# Recognition of a cyclase surface by a designed minibinder

The site on this cyclase posed a problem of mixed chemistry. A largely nonpolar loop, offering backbone groups as well as small greasy surfaces, lay between a charged helix and charged strand residues. A partner had to cover the loop while accommodating both signs of charge around it.

Target sequence: MPYLLVRHKVADFSNWKPIFDEHEPTRANAGSQGGLLFRSVDDPNEVFVLLEWDAQSRAREFAQSEDLRQAMDRAGVLGPPDVYFMDIVERLPA

Starting sequence of the 93-residue binder: NNSNLTNEEVSDRLREAFQLLKKGAKAGNEGDQLEAKRRLLDVARRVKDDPEKRQRFLDQADWYKFALEKVKNEKGRKLAEEIIDGLIELMTQ

Computed backbone of the complex, before any changes:
């Protein structure tokens, strides 16, 4: 199962979040199956987005898209994100 | 290179300096832009010979060159673009 992890700092989470939410239909149309949004407890403006994807090729295309780059800049993302393309190996038990 | 920076230290210094450059560009504050240039040159000299950190520098420069396209202060934007173009040229020689 393909996953995309994006880590970046934002200028202000409360300004970033509405723009991220507005972008959800674009992510879904590009192949995102949903995921988890995290904030660092030590830096509330450091954000991690973990998304499941229907294909790694679609995740890569989305991550490199001009639309995403424009959305991130508008949302106040402070530089290029760290991006990881991953396959799930196991869901660990509690 | 007399001082090695970690990848995170490089990222932090680049983020702070490019944000200062963009802030200066928006406000037309050449002092901030020249201080940002000084900081970016210091990082450039420290990382130029490390391929991974050099690429990290170039990725940040490309990001901010794109981000500056939306800066409405034309004089500030043009100076910032000149600074970034000069840094990219330096790092790709």
């Amino acid at each position: 199962m393909p996953y995309l992890l994006v880590r970046h700092k934002v200028a202000d989470f409360s300004n970033w979040k509405p723009i991220f939410d507005e972008h959800e239909p674009t992510r879904a149309n590009a192949g995102s199956q949903g995921g988890l949004l995290f904030r660092s407890v030590d830096d509330p403006n450091e954000v991690f987005v973990l998304l499941e994807w229907d294909a790694q090729s679609r995740a890569r295309e989305f991550a490199q898209s001009e639309d995403l780059r424009q959305a991130m800049d508008r949302a106040g993302v402070l530089g290029p994100p760290d991006v990881y393309f991953m396959d799930i190996v196991e869901r660990l038990p509690a | 290179n007399n001082s090695n920076l970690t990848n995170e230290e490089v990222s932090d210094r680049l983020r702070e300096a490019f944000q200062l450059l963009k802030k200066g560009a928006k406000a037309g504050n050449e002092g901030d832009q020249l201080e940002a240039k000084r900081r970016l040159l210091d990082v450039a000299r420290r990382v130029k010979d490390d391929p991974e950190k050099r690429q990290r520098f170039l990725d940040q420069a490309d990001w901010y060159k794109f981000a500056l396209e939306k800066v409405k202060n034309e004089k500030g934007r043009k100076l910032a673009e000149e600074i970034i173009d000069g840094l990219i040229e330096l790092m790709t020689q």

All structures and binding changes here were computed from predicted interfaces, and none was measured.

At the start, binder helix 3 laid W63 against target M72, V77, G79, P80 and P81, and F66 against target R69, Q70 and D73. Binder helix 1 reached target K9 and L78. Each mutant was made from, and compared with, the best design so far, called the reference.

1. Q19S/K70F greatly reduced predicted binding. Binder Q19 had rested on target L78, and binder K70 had formed a salt bridge with target D73. Serine is shorter and phenylalanine uncharged, so either loss may have mattered, but the mutant could not be placed reliably on the target.

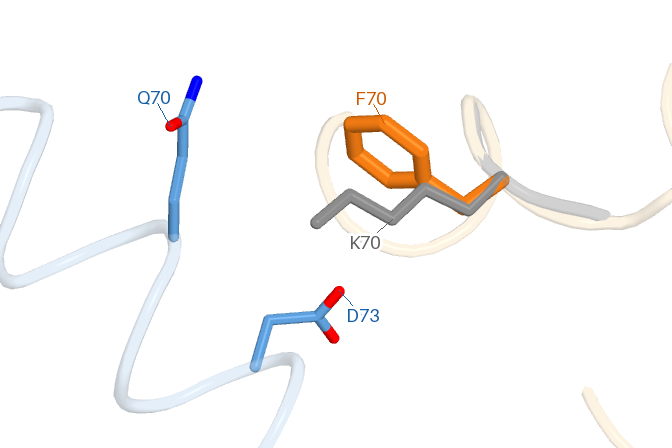
K70F, overlaid on the earlier design's pose near target Q70 and D73, with the old side chain gray, the new one orange and target residues blue. Only one of the repeated predictions is pictured each time, with dashes for its possible hydrogen bonds; the text counts only contacts that most of the models share.

2. With K23E/A67R, predicted binding fell sharply. Binder K23 had made no lasting contact, and A67 had only grazed target D73. The model found no dependable binding mode, and these sparse contacts did not explain why.

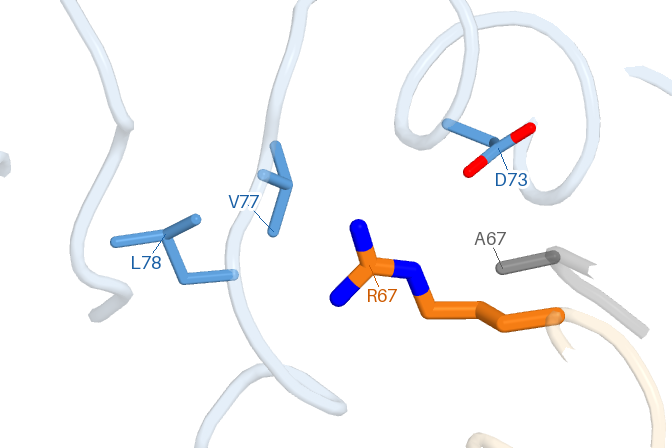
A67R near target D73, V77 and L78.

3. E8M/D62E also brought a large reduction in predicted binding. Binder E8 had lain at the edge of target R7, while D62 had paired with target R69. Removing one charge or extending the other may have disturbed these arrangements, although the resulting pose was too uncertain to tell.

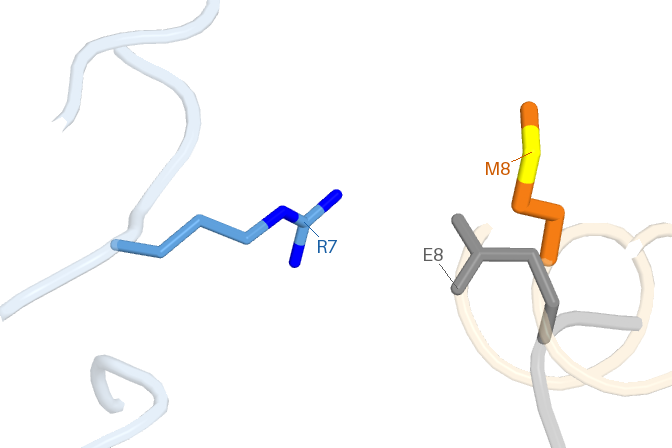
E8M beside target R7.

4. Q19L/Y64L left predicted binding much reduced. Binder Q19 had leaned on target L78, and Y64 had brushed L78 and G79. No trustworthy complex emerged, suggesting that hydrophobicity alone was not enough beside this loop.

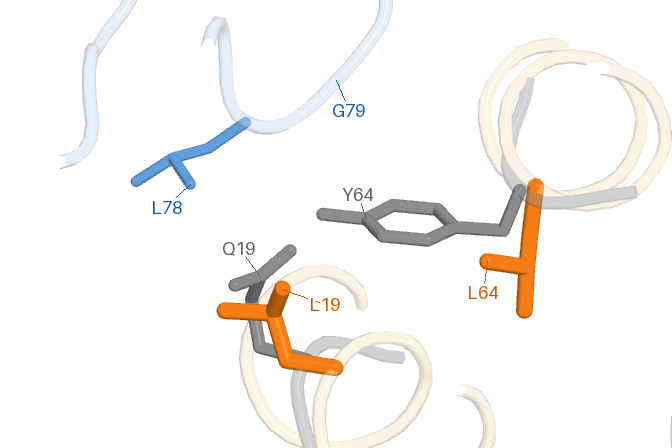
Q19L and Y64L near target L78 and G79.

5. For E8Q/Y64M, predicted binding was essentially unchanged. Binder Q8 gained a hydrogen bond to target R7, whereas M64 gave up the tyrosine's faint loop contact and W63 left target P81. Small gains and losses may have cancelled. The starting design remained the reference.

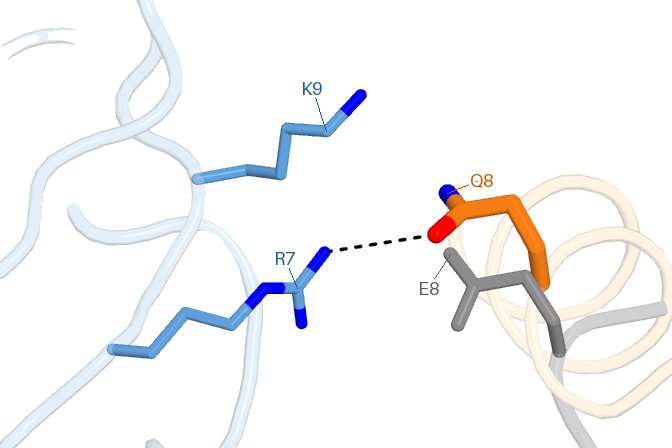
E8Q near target R7 and K9.

6. Q60W/A67R greatly improved predicted binding. Binder Q60 had met only target P80, but the broad indole of W60 stretched across L78, G79 and P80. Binder R67 reached where alanine could not, forming a salt bridge with target D73 and a hydrogen bond to the V77 backbone. Binder Y64 also bonded to the target L78 backbone, and R56 paired with target D82. These gains apparently outweighed W63 leaving target P81 and binder E8 approaching the like charge of target E46. Since A67R had also appeared in mutant 2, its effect evidently depended on the accompanying mutation. This mutant became the reference.

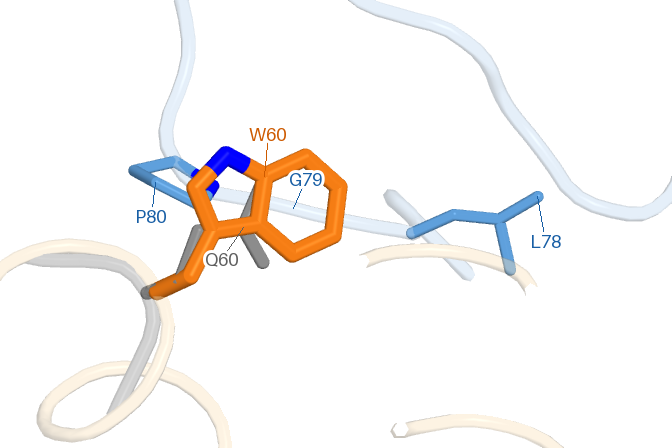
Q60W against target L78, G79 and P80.

7. Predicted binding dropped steeply with Y64F/F66L. Lacking the hydroxyl, binder F64 lost the hydrogen bond to the target L78 backbone. Binder L66 merely skimmed target R69, where phenylalanine had covered R69, Q70 and D73. Binder W63 also lost target R69 and M72, and K70 its salt bridge, suggesting a wider loosening of helix 3.

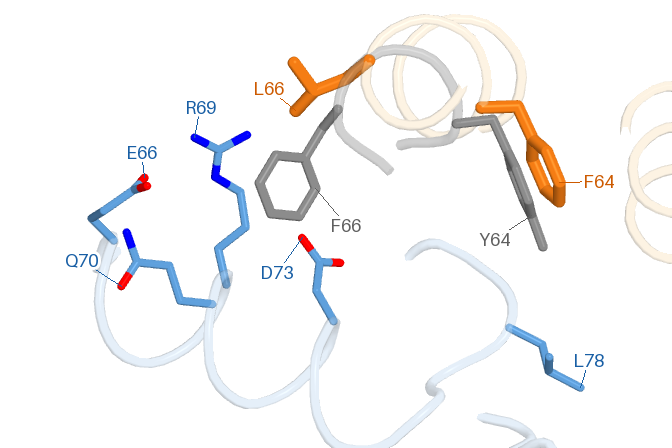
F66L and Y64F with target E66, R69, Q70, D73 and L78.

8. W60F/I84V reduced predicted binding substantially. The smaller ring at binder position 60 kept target G79 and P80 but no longer reached L78. Other helix 3 contacts shifted, and binder E8 gained a salt bridge to target K9. Lost loop coverage was a plausible cause, though position 84, away from the interface in helix 4, could have affected the binder's fold.

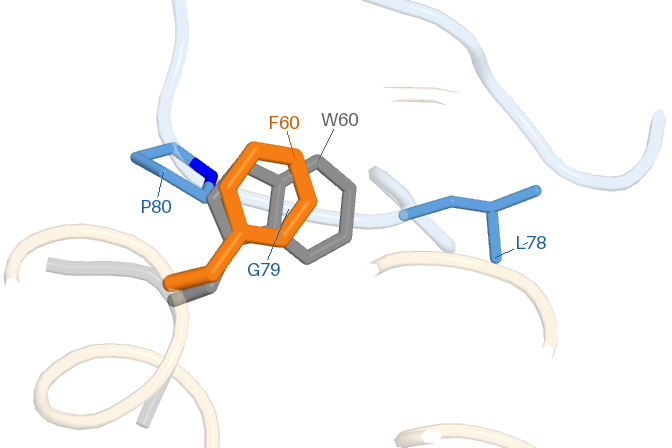
W60F against target L78, G79 and P80.

9. R15P/F66L produced a large fall in predicted binding. Binder R15 had lain against target K9 and L78, whereas proline scarcely met K9 and may have distorted helix 1. Binder E8 lost a salt bridge to target R7, and L66 again failed to cover the target helix.

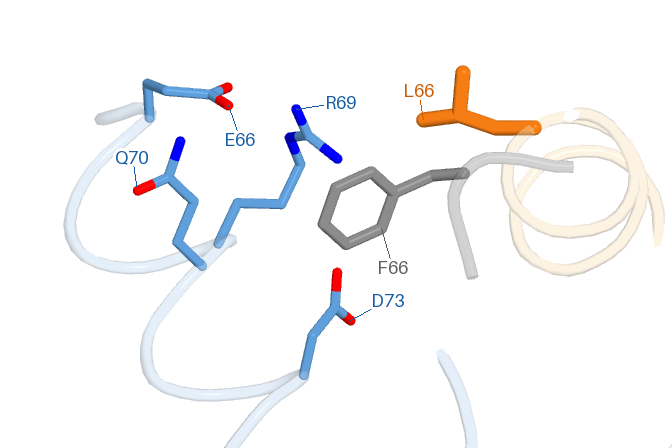
F66L facing target E66, R69, Q70 and D73.

10. Under W60Y/F66L, predicted binding was severely reduced. Binder Y60 retained only target P80, and L66 had little contact beyond a touch on target R69. As in mutant 7, binder W63 lost target R69 and M72, and K70 parted from target D73. Smaller side chains seemed to leave both loop and helix poorly covered.

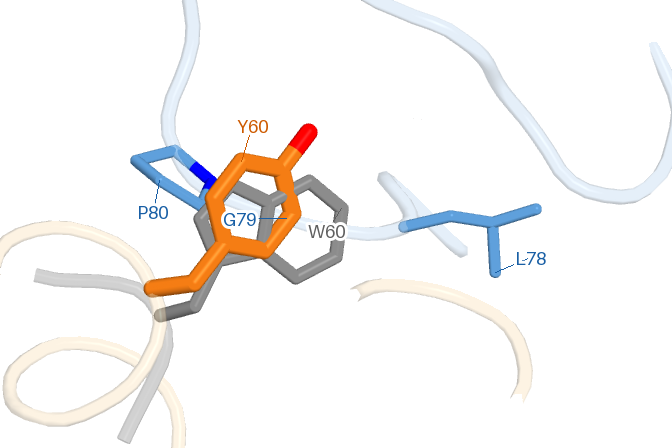
W60Y beside target L78, G79 and P80.

11. W63R/F66M cut predicted binding heavily. Binder W63 had spanned target helix and loop, from R69, M72 and D73 to V77, G79 and P80, with F66 alongside. Flexible chains probably could not replace these flat rings, and arginine brought positive charge toward target R69. The docking became uncertain.

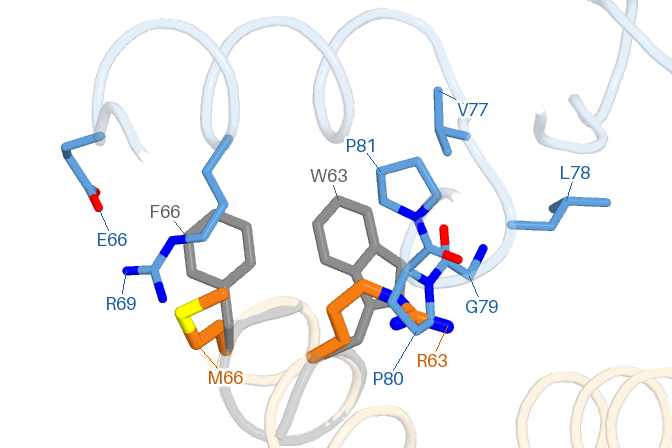
W63R and F66M, overlaid on the earlier design's pose near target E66, R69 and loop residues V77 to P81.

12. W63L/F66D likewise reduced predicted binding greatly, and no reliable pose remained. Leucine offered less surface than binder W63 had spread between helix and loop. Aspartate in place of F66 would have put negative charge near target E66 and D73, a possible further penalty.

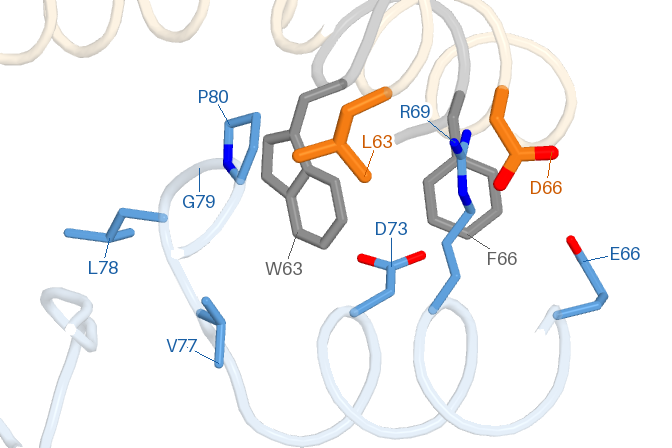
W63L and F66D near target E66, R69, D73 and loop residues V77 to P80.

13. After Y64T/F66H, predicted binding was far lower. Binder T64 kept a hydroxyl but was presumably too short to reach the target L78 backbone. The smaller, more polar ring of binder H66 held target R69 but lost Q70 and D73. Binder W63 exchanged target R69 for L78.

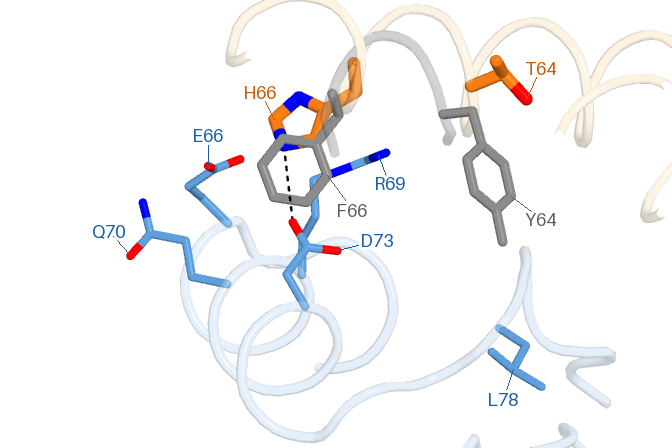
F66H and Y64T with target E66, R69, Q70, D73 and L78.

14. F66W/K70E reduced predicted binding, though less drastically. Binder W66 preserved the phenylalanine's contacts with target R69, Q70 and D73. Binder E70, however, lost the lysine's hydrogen bond to target Q70 and its salt bridge to D73. Charge reversal was the likelier culprit, and a regained bridge between binder D62 and target R69 did not make up the difference.

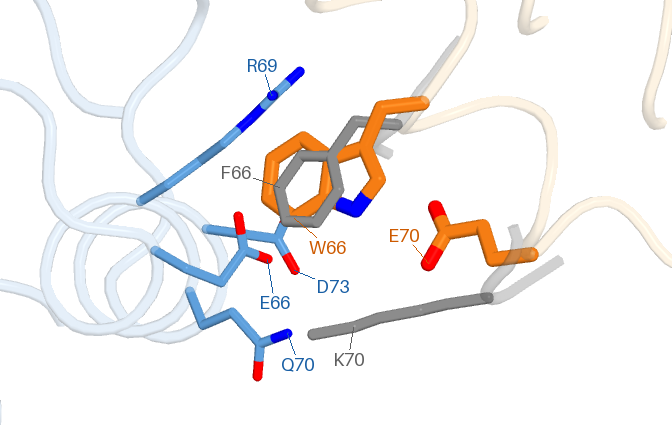
F66W and K70E facing target E66, R69, Q70 and D73.

15. D12E/Q19R caused a major reduction in predicted binding. The longer binder E12 formed a salt bridge with target K9, which aspartate had hardly reached. Binder R19, however, abandoned target L78, and R15 lost its packing against K9. The new ion pair apparently could not repay the lost packing.

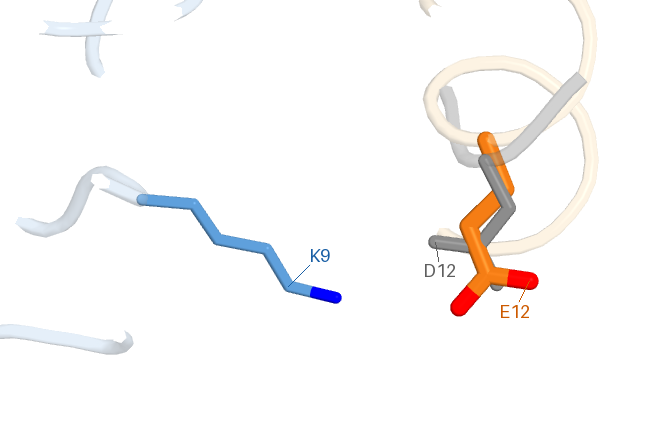
D12E beside target K9.

16. Predicted binding was strongly reduced by Y64F/F66Y. Binder F64 again forfeited the bond to the target L78 backbone. Binder Y66 donated a hydrogen bond to target E66 and kept R69, but lost Q70 and D73. Moving the hydroxyl from one ring to the other thus appeared a poor exchange.

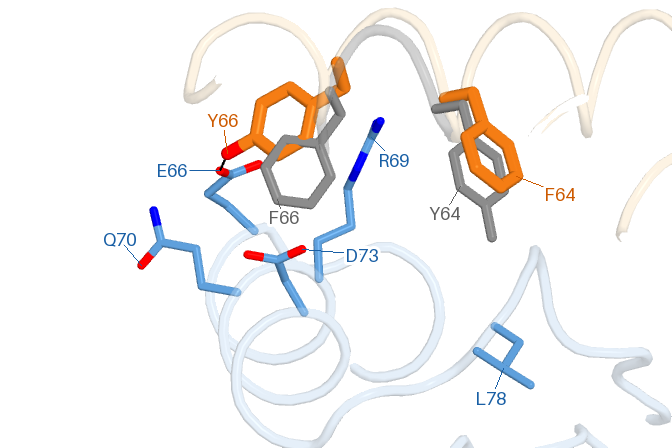
F66Y and Y64F with target E66, R69, Q70, D73 and L78.

17. R15Q/K22L improved predicted binding. Binder R15 had held a positive charge close to target K9. Neutral, helix-compatible glutamine removed that charge while staying against target L78, probably relieving repulsion. Binder position 22 made no persistent contact before or after, but an indirect contribution could not be excluded. This mutant became the reference.

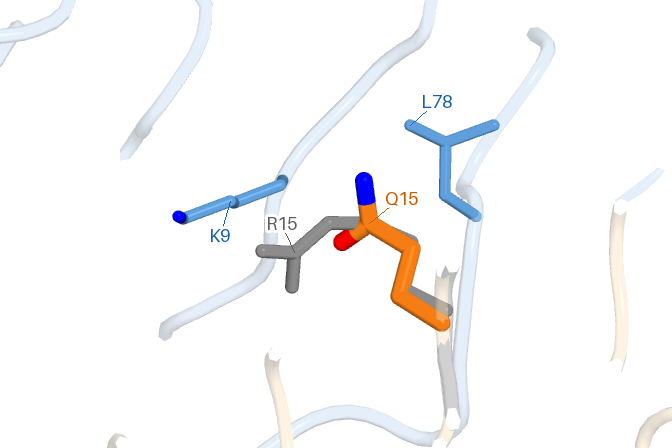
R15Q near target K9 and L78.

Mutant 17 was the best design overall. It carried R15Q/K22L/Q60W/A67R, with a confidently modelled interface and predicted binding greatly improved over the start.

Final sequence: NNSNLTNEEVSDRLQEAFQLLLKGAKAGNEGDQLEAKRRLLDVARRVKDDPEKRQRFLDWADWYKFRLEKVKNEKGRKLAEEIIDGLIELMTQ

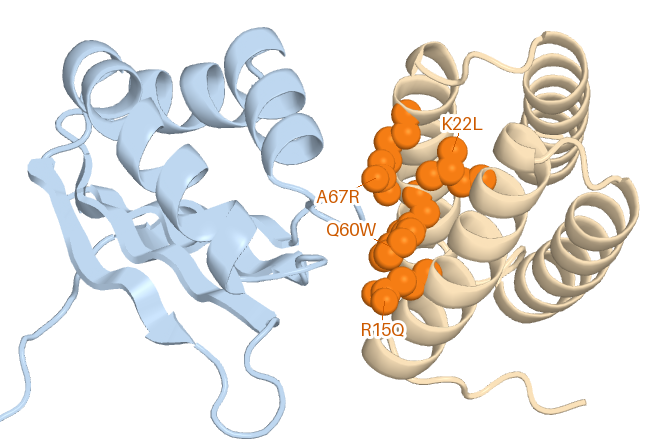
The final complex, with the target pale blue, the binder pale orange and side chains that differ from the start as orange spheres.

The predictions favored broad aromatic side chains on binder helix 3: W60 over the target's L78–P80 stretch, W63 between loop and helix, and F66 against target R69, Q70 and D73. Binder Y64 supplied the reach and hydroxyl to bond with the target L78 backbone once W60 and R67 were present. Around this core, they favored complementary charge: binder R67 and K70 at target D73, R56 at target D82, and E8 and D12 at the target's basic R7/K9 patch, with neutral Q15 nearby.

Designs that shrank the aromatic side chains at 60, 63 or 66, removed the lysine at 70, replaced Q19 or put proline in helix 1 were all predicted to bind less well. Because mutations came in pairs, these preferences remain inferences, but in these models an added polar contact did not rescue a mutant that surrendered packing.